Side-chain chemistry in a nanobody against a polyisoprenoid-binding protein

The site considered here, on a polyisoprenoid-binding protein from Gammaproteobacteria, mixes aromatic and aliphatic side chains with charged ones. A binder must therefore shield nonpolar surface from water without stranding the polar groups beside it. All structures and outcomes are computed, with each effect inferred by comparing predicted interfaces, and nothing is measured.

Target sequence: MNKRITSLIGAALLSTSALAAPTTYSVDPSHTFAVASWSHFGFSTPTAVFAGAEGTVTYDSDKPADSKIDISVSIDTVDSFVEKLNEEFVSSDWFDAAKYPKATFVSSKVVPHGDNKFSVTGDLTIKGTTKSVTMDATLNGMGEHPMTGKQAIGFDATTVIKRSDFGIDQYVPHVGDEITLRLTTEAQAK

Starting nanobody: QVQLAESGGGLVQAGGSLRLSCAASGRTDGILTMGWFRQAPGKERDFVAGIIVAVGETYYADSVKGRFTITRDNYKNTLYLQMDSLKPEDTAVYYCKGKFRLQGSSKYTPVWGQGTLVTVSS

Co-folded model of the target and the binder:
Amino acid sequence: MNKRITSLIGAALLSTSALAAPTTYSVDPSHTFAVASWSHFGFSTPTAVFAGAEGTVTYDSDKPADSKIDISVSIDTVDSFVEKLNEEFVSSDWFDAAKYPKATFVSSKVVPHGDNKFSVTGDLTIKGTTKSVTMDATLNGMGEHPMTGKQAIGFDATTVIKRSDFGIDQYVPHVGDEITLRLTTEAQAK
Amino acid sequence: QVQLAESGGGLVQAGGSLRLSCAASGRTDGILTMGWFRQAPGKERDFVAGIIVAVGETYYADSVKGRFTITRDNYKNTLYLQMDSLKPEDTAVYYCKGKFRLQGSSKYTPVWGQGTLVTVSS
């Protein structure tokens, strides 16, 4: 035990370097996605996914309300499983991805609710228009990433927006104005 | 880079079953979506079934709901389409498609397989 204590440093522990709170994590674009769904004439619920994520999560485990989120996704990654619709989405009549290549969210207020749940209010910018939205978020986990050894964090979030608020109002109301957004992210400390 | 190879097509009688496979090969930094599409003679290529790989959610065209099942084997890097209760109108060339993040890139690239023919006789 005494010899193990002197060399324990290599075994335990969790002898990870403790990161100071708050800790800033960079999003992993391979595990960060936004999924949108909407009504089509009231008959079906089409879905599209966005990727190409960039940004940071700053999580303060001592004061979760001081946490910050700054994340974007690339519009040109969209996949709706319908190739003509993917082309329409990136066109100037819809998202105009050539001019507005990213959708971004920057938090302004984080309210913890216990049980790893949060209300996250922030500025959502789509097609050059910024609106304040509140997302319902869940912290899924924190800890050492099994593949990289870096500290990692994971969240899911959901919200409902109106696409007409962002100037994407083609065929409203027959193609639904309300968009259900579901977000998932993994991020790792630097 | 990434290549997709379909197999499992063939001739089957109406009411029968087939299982299509799509083997993905090559290196990738991530997979956004994978799916099955079909093209009947004289028609455009239509969506059949898809999966958003990152979240594991599946989606089906109305014409195949309840009859077809899409699944993915992460260990074999293979996408499957189980087709049950087949009808003559299911006759088509079935294509596998995926959007893959190439190594060192932030962009996702669509990749199509060459297709496998399914013929359903009455």

Numbering is sequential along each chain and follows no antibody scheme. Every swap is made in the binder, and each variant is built on and compared with the current lead, initially the starting nanobody.

1. Against the target, Glu57 to His makes for a much worse predicted binder. Glu57, in CDR2, forms a salt bridge with the target's Arg182, whereas the histidine variant cannot be placed reliably on the target. Loss of the negative charge is a plausible cause, but without a trustworthy structure the details are unknown.

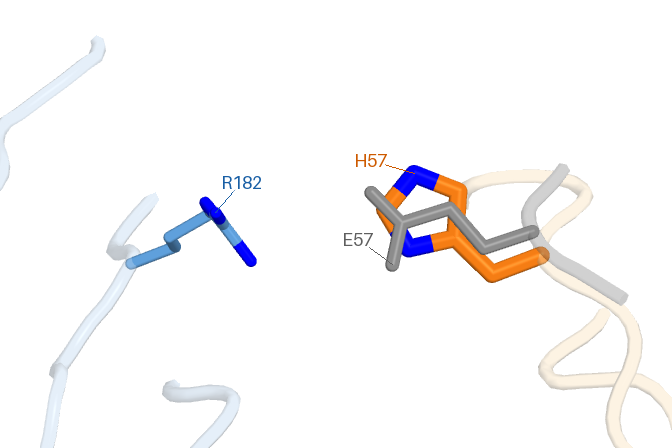
Glu57 to His beside the target's Arg182, with the old side chain in gray, the new one in orange and target residues in blue. Throughout, dashed lines are the polar contacts of just the one model drawn; only those that persist from model to model count as bonds in the text.

2. As for Leu32 to Ala, in CDR1, the binder is expected to bind much worse. Leucine rests against the target's Phe33 and Val49, while alanine only grazes the target's Phe33 and Ala51. The small side chain probably leaves this nonpolar patch underfilled, and new hydrogen bonds from the binder's Ser106 and Tyr108 do not compensate.

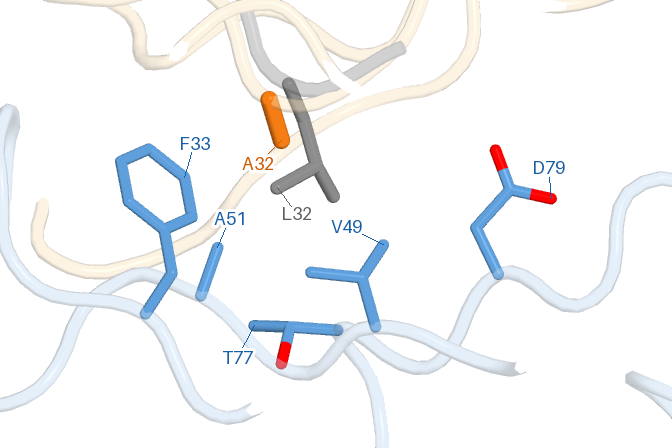
Leu32 to Ala, with the target's Phe33, Val49 and Ala51.

3. Under Leu32 to Ala together with Tyr108 to Trp, predicted binding is better. In CDR3, tyrosine lies against the target's Ala51, whereas tryptophan spreads over the target's Ser30, Phe33, Ala51 and Thr77. Ala32 retains the contact with the target's Phe33, and the binder's Lys99 gains a hydrogen bond to the backbone of the target's Thr77. Since alanine alone is costly, the larger ring probably fills space that leucine vacates, although tryptophan is not tested alone. This variant becomes the current lead.

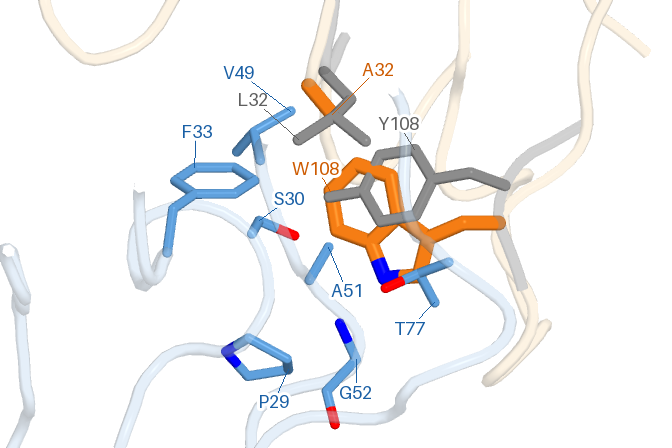
Leu32 to Ala and Tyr108 to Trp, with the target's Ser30, Phe33, Val49, Ala51 and Thr77.

4. Arg101 to Leu, in CDR3, makes for a worse binder in the model. Arginine lies along the target's Pro29 and hydrogen-bonds to the neighboring Ser30. Leucine, shorter and unable to donate a side-chain hydrogen bond, only brushes that serine, and the binder's Lys99 no longer rests on the target's Thr77. This loop appears to suit a long, polar partner.

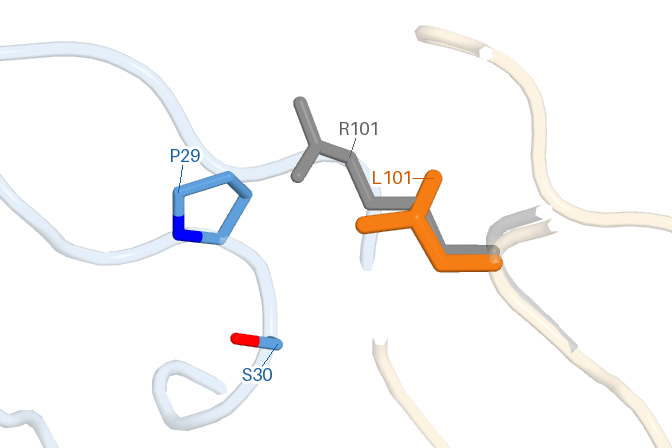
Arg101 to Leu, with the target's Pro29 and Ser30.

5. With Thr109 to Ile, the binder ends up binding better, as computed. Neither side chain at this CDR3 position makes lasting contact with the target, so the contacts do not explain the gain. An effect on the conformation of the loop is conceivable. The swap joins the current lead.

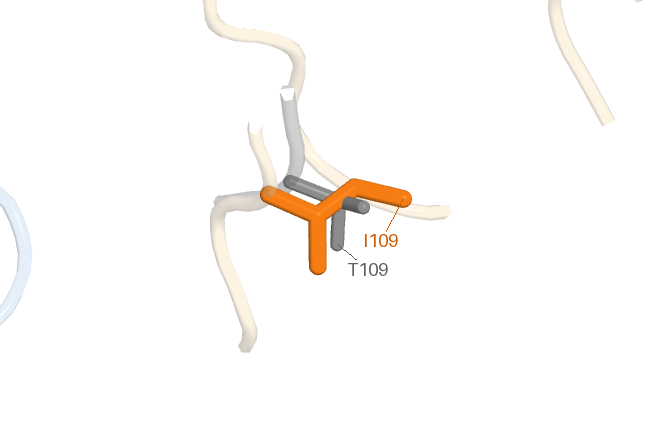
Thr109 to Ile, with no target residue near enough to be drawn.

6. Under Glu57 to Ile, predicted binding is worse. The salt bridge with the target's Arg182 gives way to a glancing contact, presumably because a hydrocarbon side chain offers nothing to balance the positive charge.

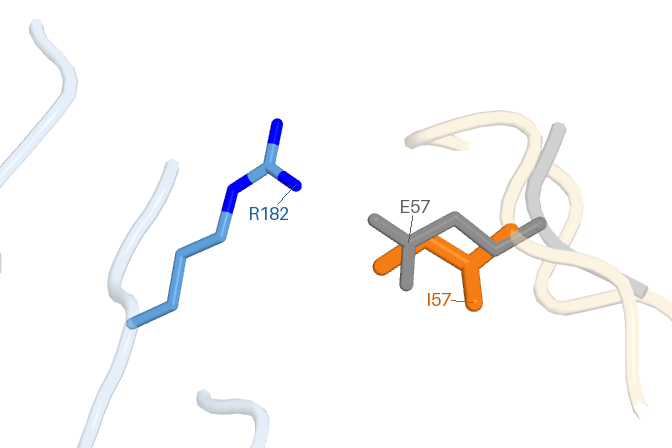
Glu57 to Ile, with the target's Arg182.

7. Asp29 to Leu, in CDR1, makes for a much worse predicted binder. Both residues hydrogen-bond to the target's Ser30 through their own backbone, and the binder's Lys99 even gains a contact with the target's Asp79. The contacts leave the loss unexplained, although aspartate may help to shape the loop or suit a solvent-exposed position.

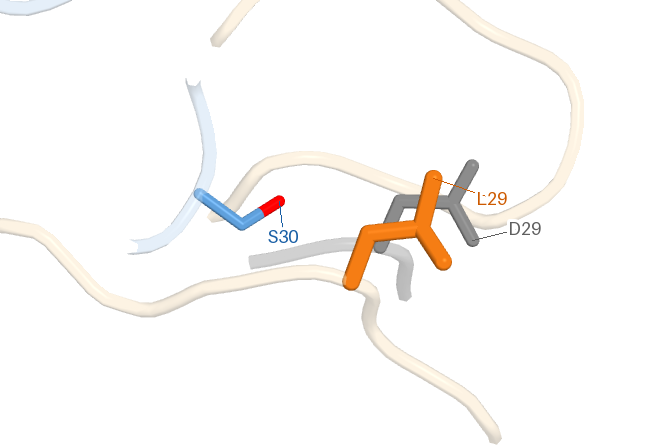
Asp29 to Leu, with the target's Ser30.

8. As for Glu57 to Asp, the binder is expected to bind about as well as before. Aspartate is one methylene shorter but still forms the salt bridge with the target's Arg182, which suggests that charge matters more here than exact length. The current lead keeps glutamate.

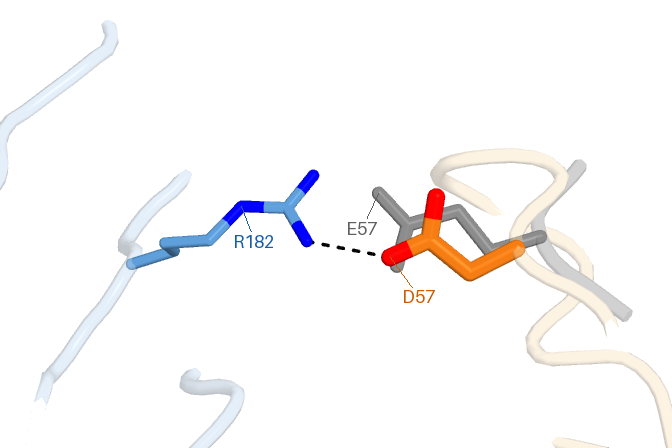
Glu57 to Asp, with the target's Arg182.

9. Under Glu57 to Trp, modelled binding is worse. The indole ring lies against the target's Val35 and Arg182, but the salt bridge is gone. Added nonpolar contact seems a poor substitute for the charge pair.

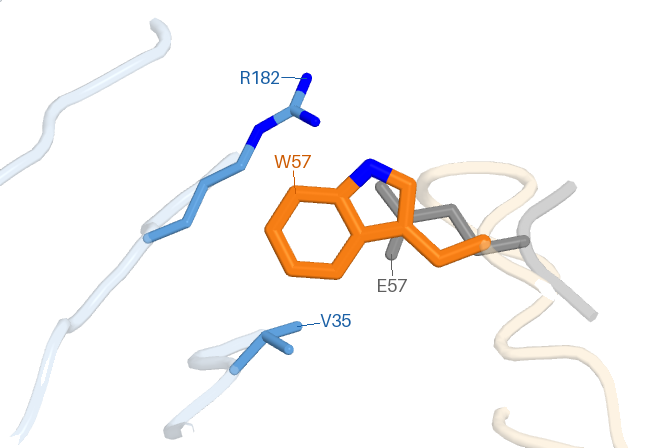
Glu57 to Trp, with the target's Val35 and Arg182.

10. Ile31 to Val, in CDR1, leaves the predicted binding essentially unchanged. Both side chains only skim the target's Phe33, so the lost carbon probably contributes little. The swap is not carried forward.

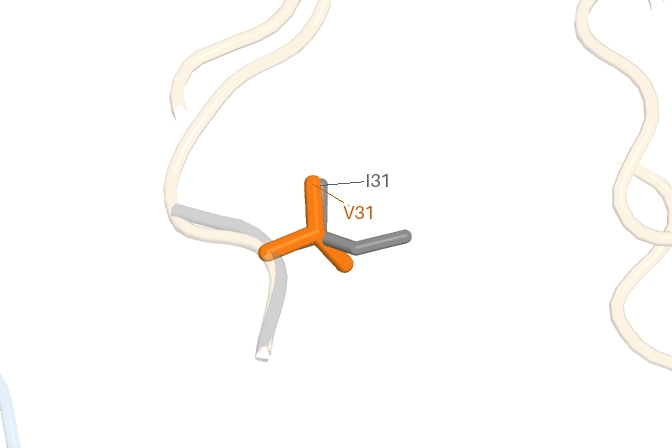
Ile31 to Val, with no target residue near enough to be drawn.

11. With Lys99 to Thr, in CDR3, the binder is computed to bind about as well as before. Lysine rests on the target's Thr77 and hydrogen-bonds to its backbone, whereas threonine hydrogen-bonds to the target's Asp79. Meanwhile, the salt bridge to the target's Glu83 passes from the binder's Lys97 to its Arg45. These exchanges appear to cancel, and the current lead stands.

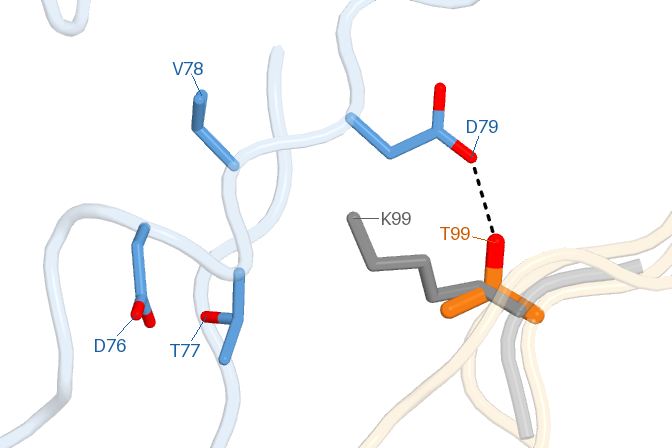
Lys99 to Thr, with the target's Asp76, Thr77, Val78 and Asp79.

12. Under Glu57 to Asn, predicted binding is worse. Asparagine makes only marginal contact with the target's Arg182, and a new contact between the binder's Val55 and the target's Thr184 does not offset the missing salt bridge. Asparagine resembles the tolerated aspartate in size but is neutral, which points to charge as the requirement.

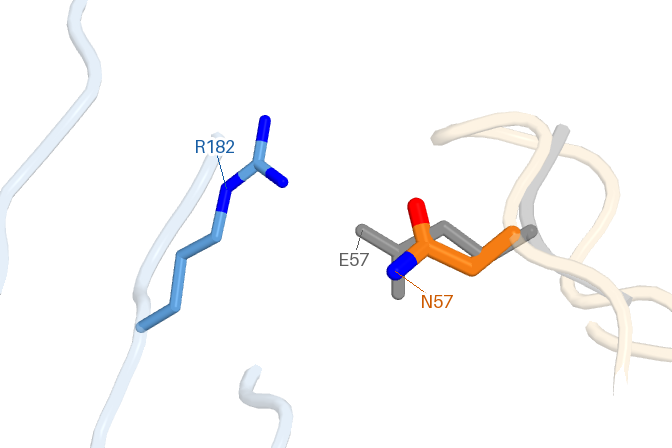
Glu57 to Asn, with the target's Arg182.

13. Pro110 to Asp, in CDR3, makes for a better predicted binder. Proline has no persistent target contact, and aspartate sits near the target's Asp79, a pairing that should repel. The binder's Arg45 replaces its Lys97 as partner to the target's Glu83, while the binder's Lys99 trades its hydrogen bond to the target's Thr77 for contact with that Asp79. Removing proline may let the loop settle differently, but the contacts give no clear explanation. This variant becomes the current lead.

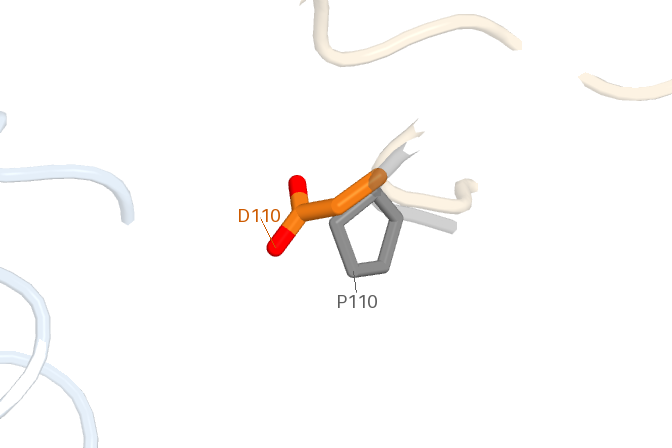
Pro110 to Asp, with no target residue near enough to be drawn.

14. As for Ala32 to Ile, the binder is expected to bind much worse. Isoleucine reaches the target's Val49 and Ala51 as well as Phe33, but neighboring contacts suffer. The binder's Trp108 leaves that phenylalanine, its Thr33 leaves the valine, and its Arg101 loses the hydrogen bond to the target's Ser30. Bulk at position 32, useful alongside Tyr108, apparently crowds the interface once tryptophan is present.

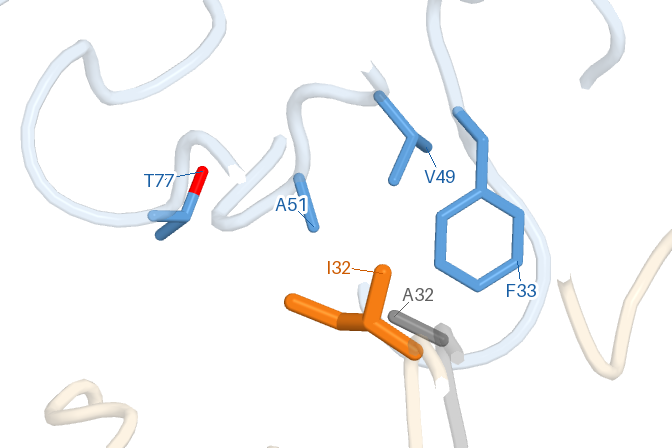
Ala32 to Ile, with the target's Phe33, Val49, Ala51 and Thr77.

15. Under Ile52 to Leu together with Arg101 to Lys, modelled binding is much worse. In CDR2, isoleucine touches the target's Val35, Val49 and Phe81, whereas leucine touches the target's Phe33 and Val49. Lysine keeps neither of arginine's contacts with the target's Pro29 and Ser30. The binder's Asp29 also loses its hydrogen bond to that serine, and its Ala32 and Trp108 part from the target's Phe33. This variant alone cannot apportion the loss between the swaps.

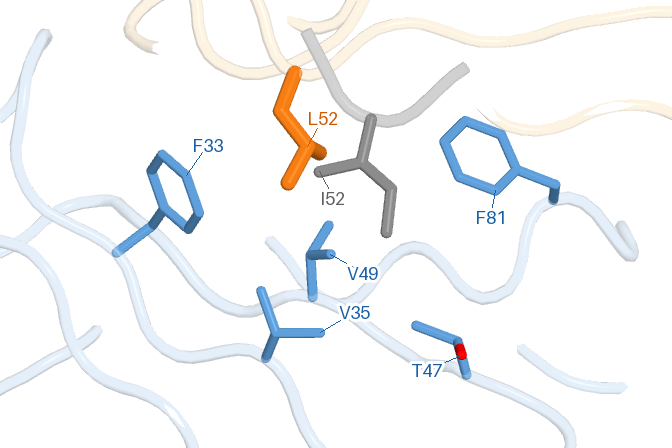
Ile52 to Leu, with the target's Phe33, Val35, Val49 and Phe81.

16. Ile52 to Leu alone makes for a worse predicted binder. Leucine meets the same three target residues as isoleucine, yet the binder's Thr33 loses the target's Val49, and its Arg101 no longer hydrogen-bonds to the target's Ser30. The different branching may displace neighboring side chains. Because the double swap fares worse still, lysine at 101 probably adds a cost of its own.

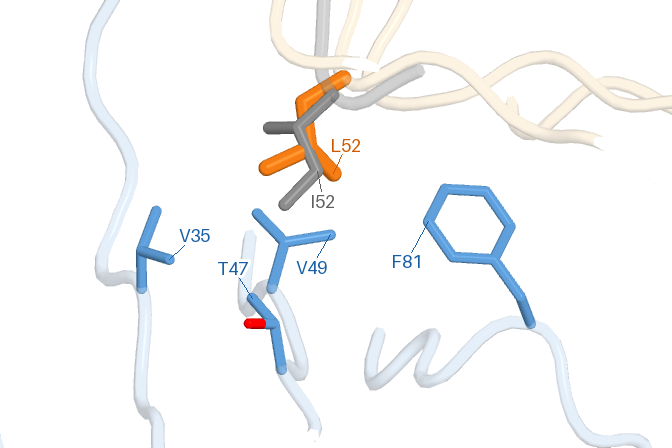
Ile52 to Leu, with the target's Val35, Thr47, Val49 and Phe81.

The best design overall is variant 13, which carries Leu32 to Ala, Tyr108 to Trp, Thr109 to Ile and Pro110 to Asp. Its interface is modelled with confidence, and it is predicted to bind far better than the starting nanobody.

Final sequence: QVQLAESGGGLVQAGGSLRLSCAASGRTDGIATMGWFRQAPGKERDFVAGIIVAVGETYYADSVKGRFTITRDNYKNTLYLQMDSLKPEDTAVYYCKGKFRLQGSSKWIDVWGQGTLVTVSS

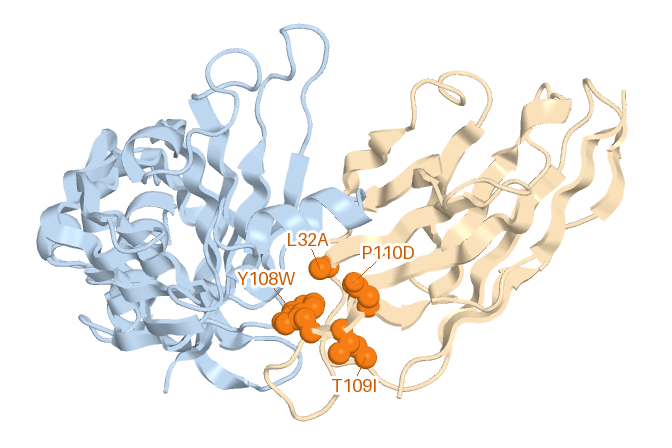
The final complex, with the target in pale blue, the binder in pale orange and side chains that differ from the start as orange spheres.

The predictions favor a closely fitted nonpolar core. The binder's Trp108, paired with a small Ala32, covers the target's Phe33 and its neighbors, while the binder's Ile52 meets the target's Val35, Val49 and Phe81. That last ring is also surrounded by the binder's Thr33, Phe37, Phe47 and Tyr59, none of which is varied here.

Around this core, the predictions favor an acid at binder position 57 for the target's Arg182, and arginine at 101 for the target's Pro29 and Ser30. Binder residues Glu44, Arg45 and Lys97 form further salt bridges, with the target's Lys84, Glu83 and Asp79 respectively. Asp29, Ile109 and Asp110 are preferred in the binder for less evident reasons, while its positions 31 and 99 tolerate the swaps tried. The changes to avoid, on these predictions, are removing the acid at 29 or 57, replacing Arg101, putting leucine at 52, and making positions 32 and 108 either both smaller or both bulkier than the complementary pairs that work in the model.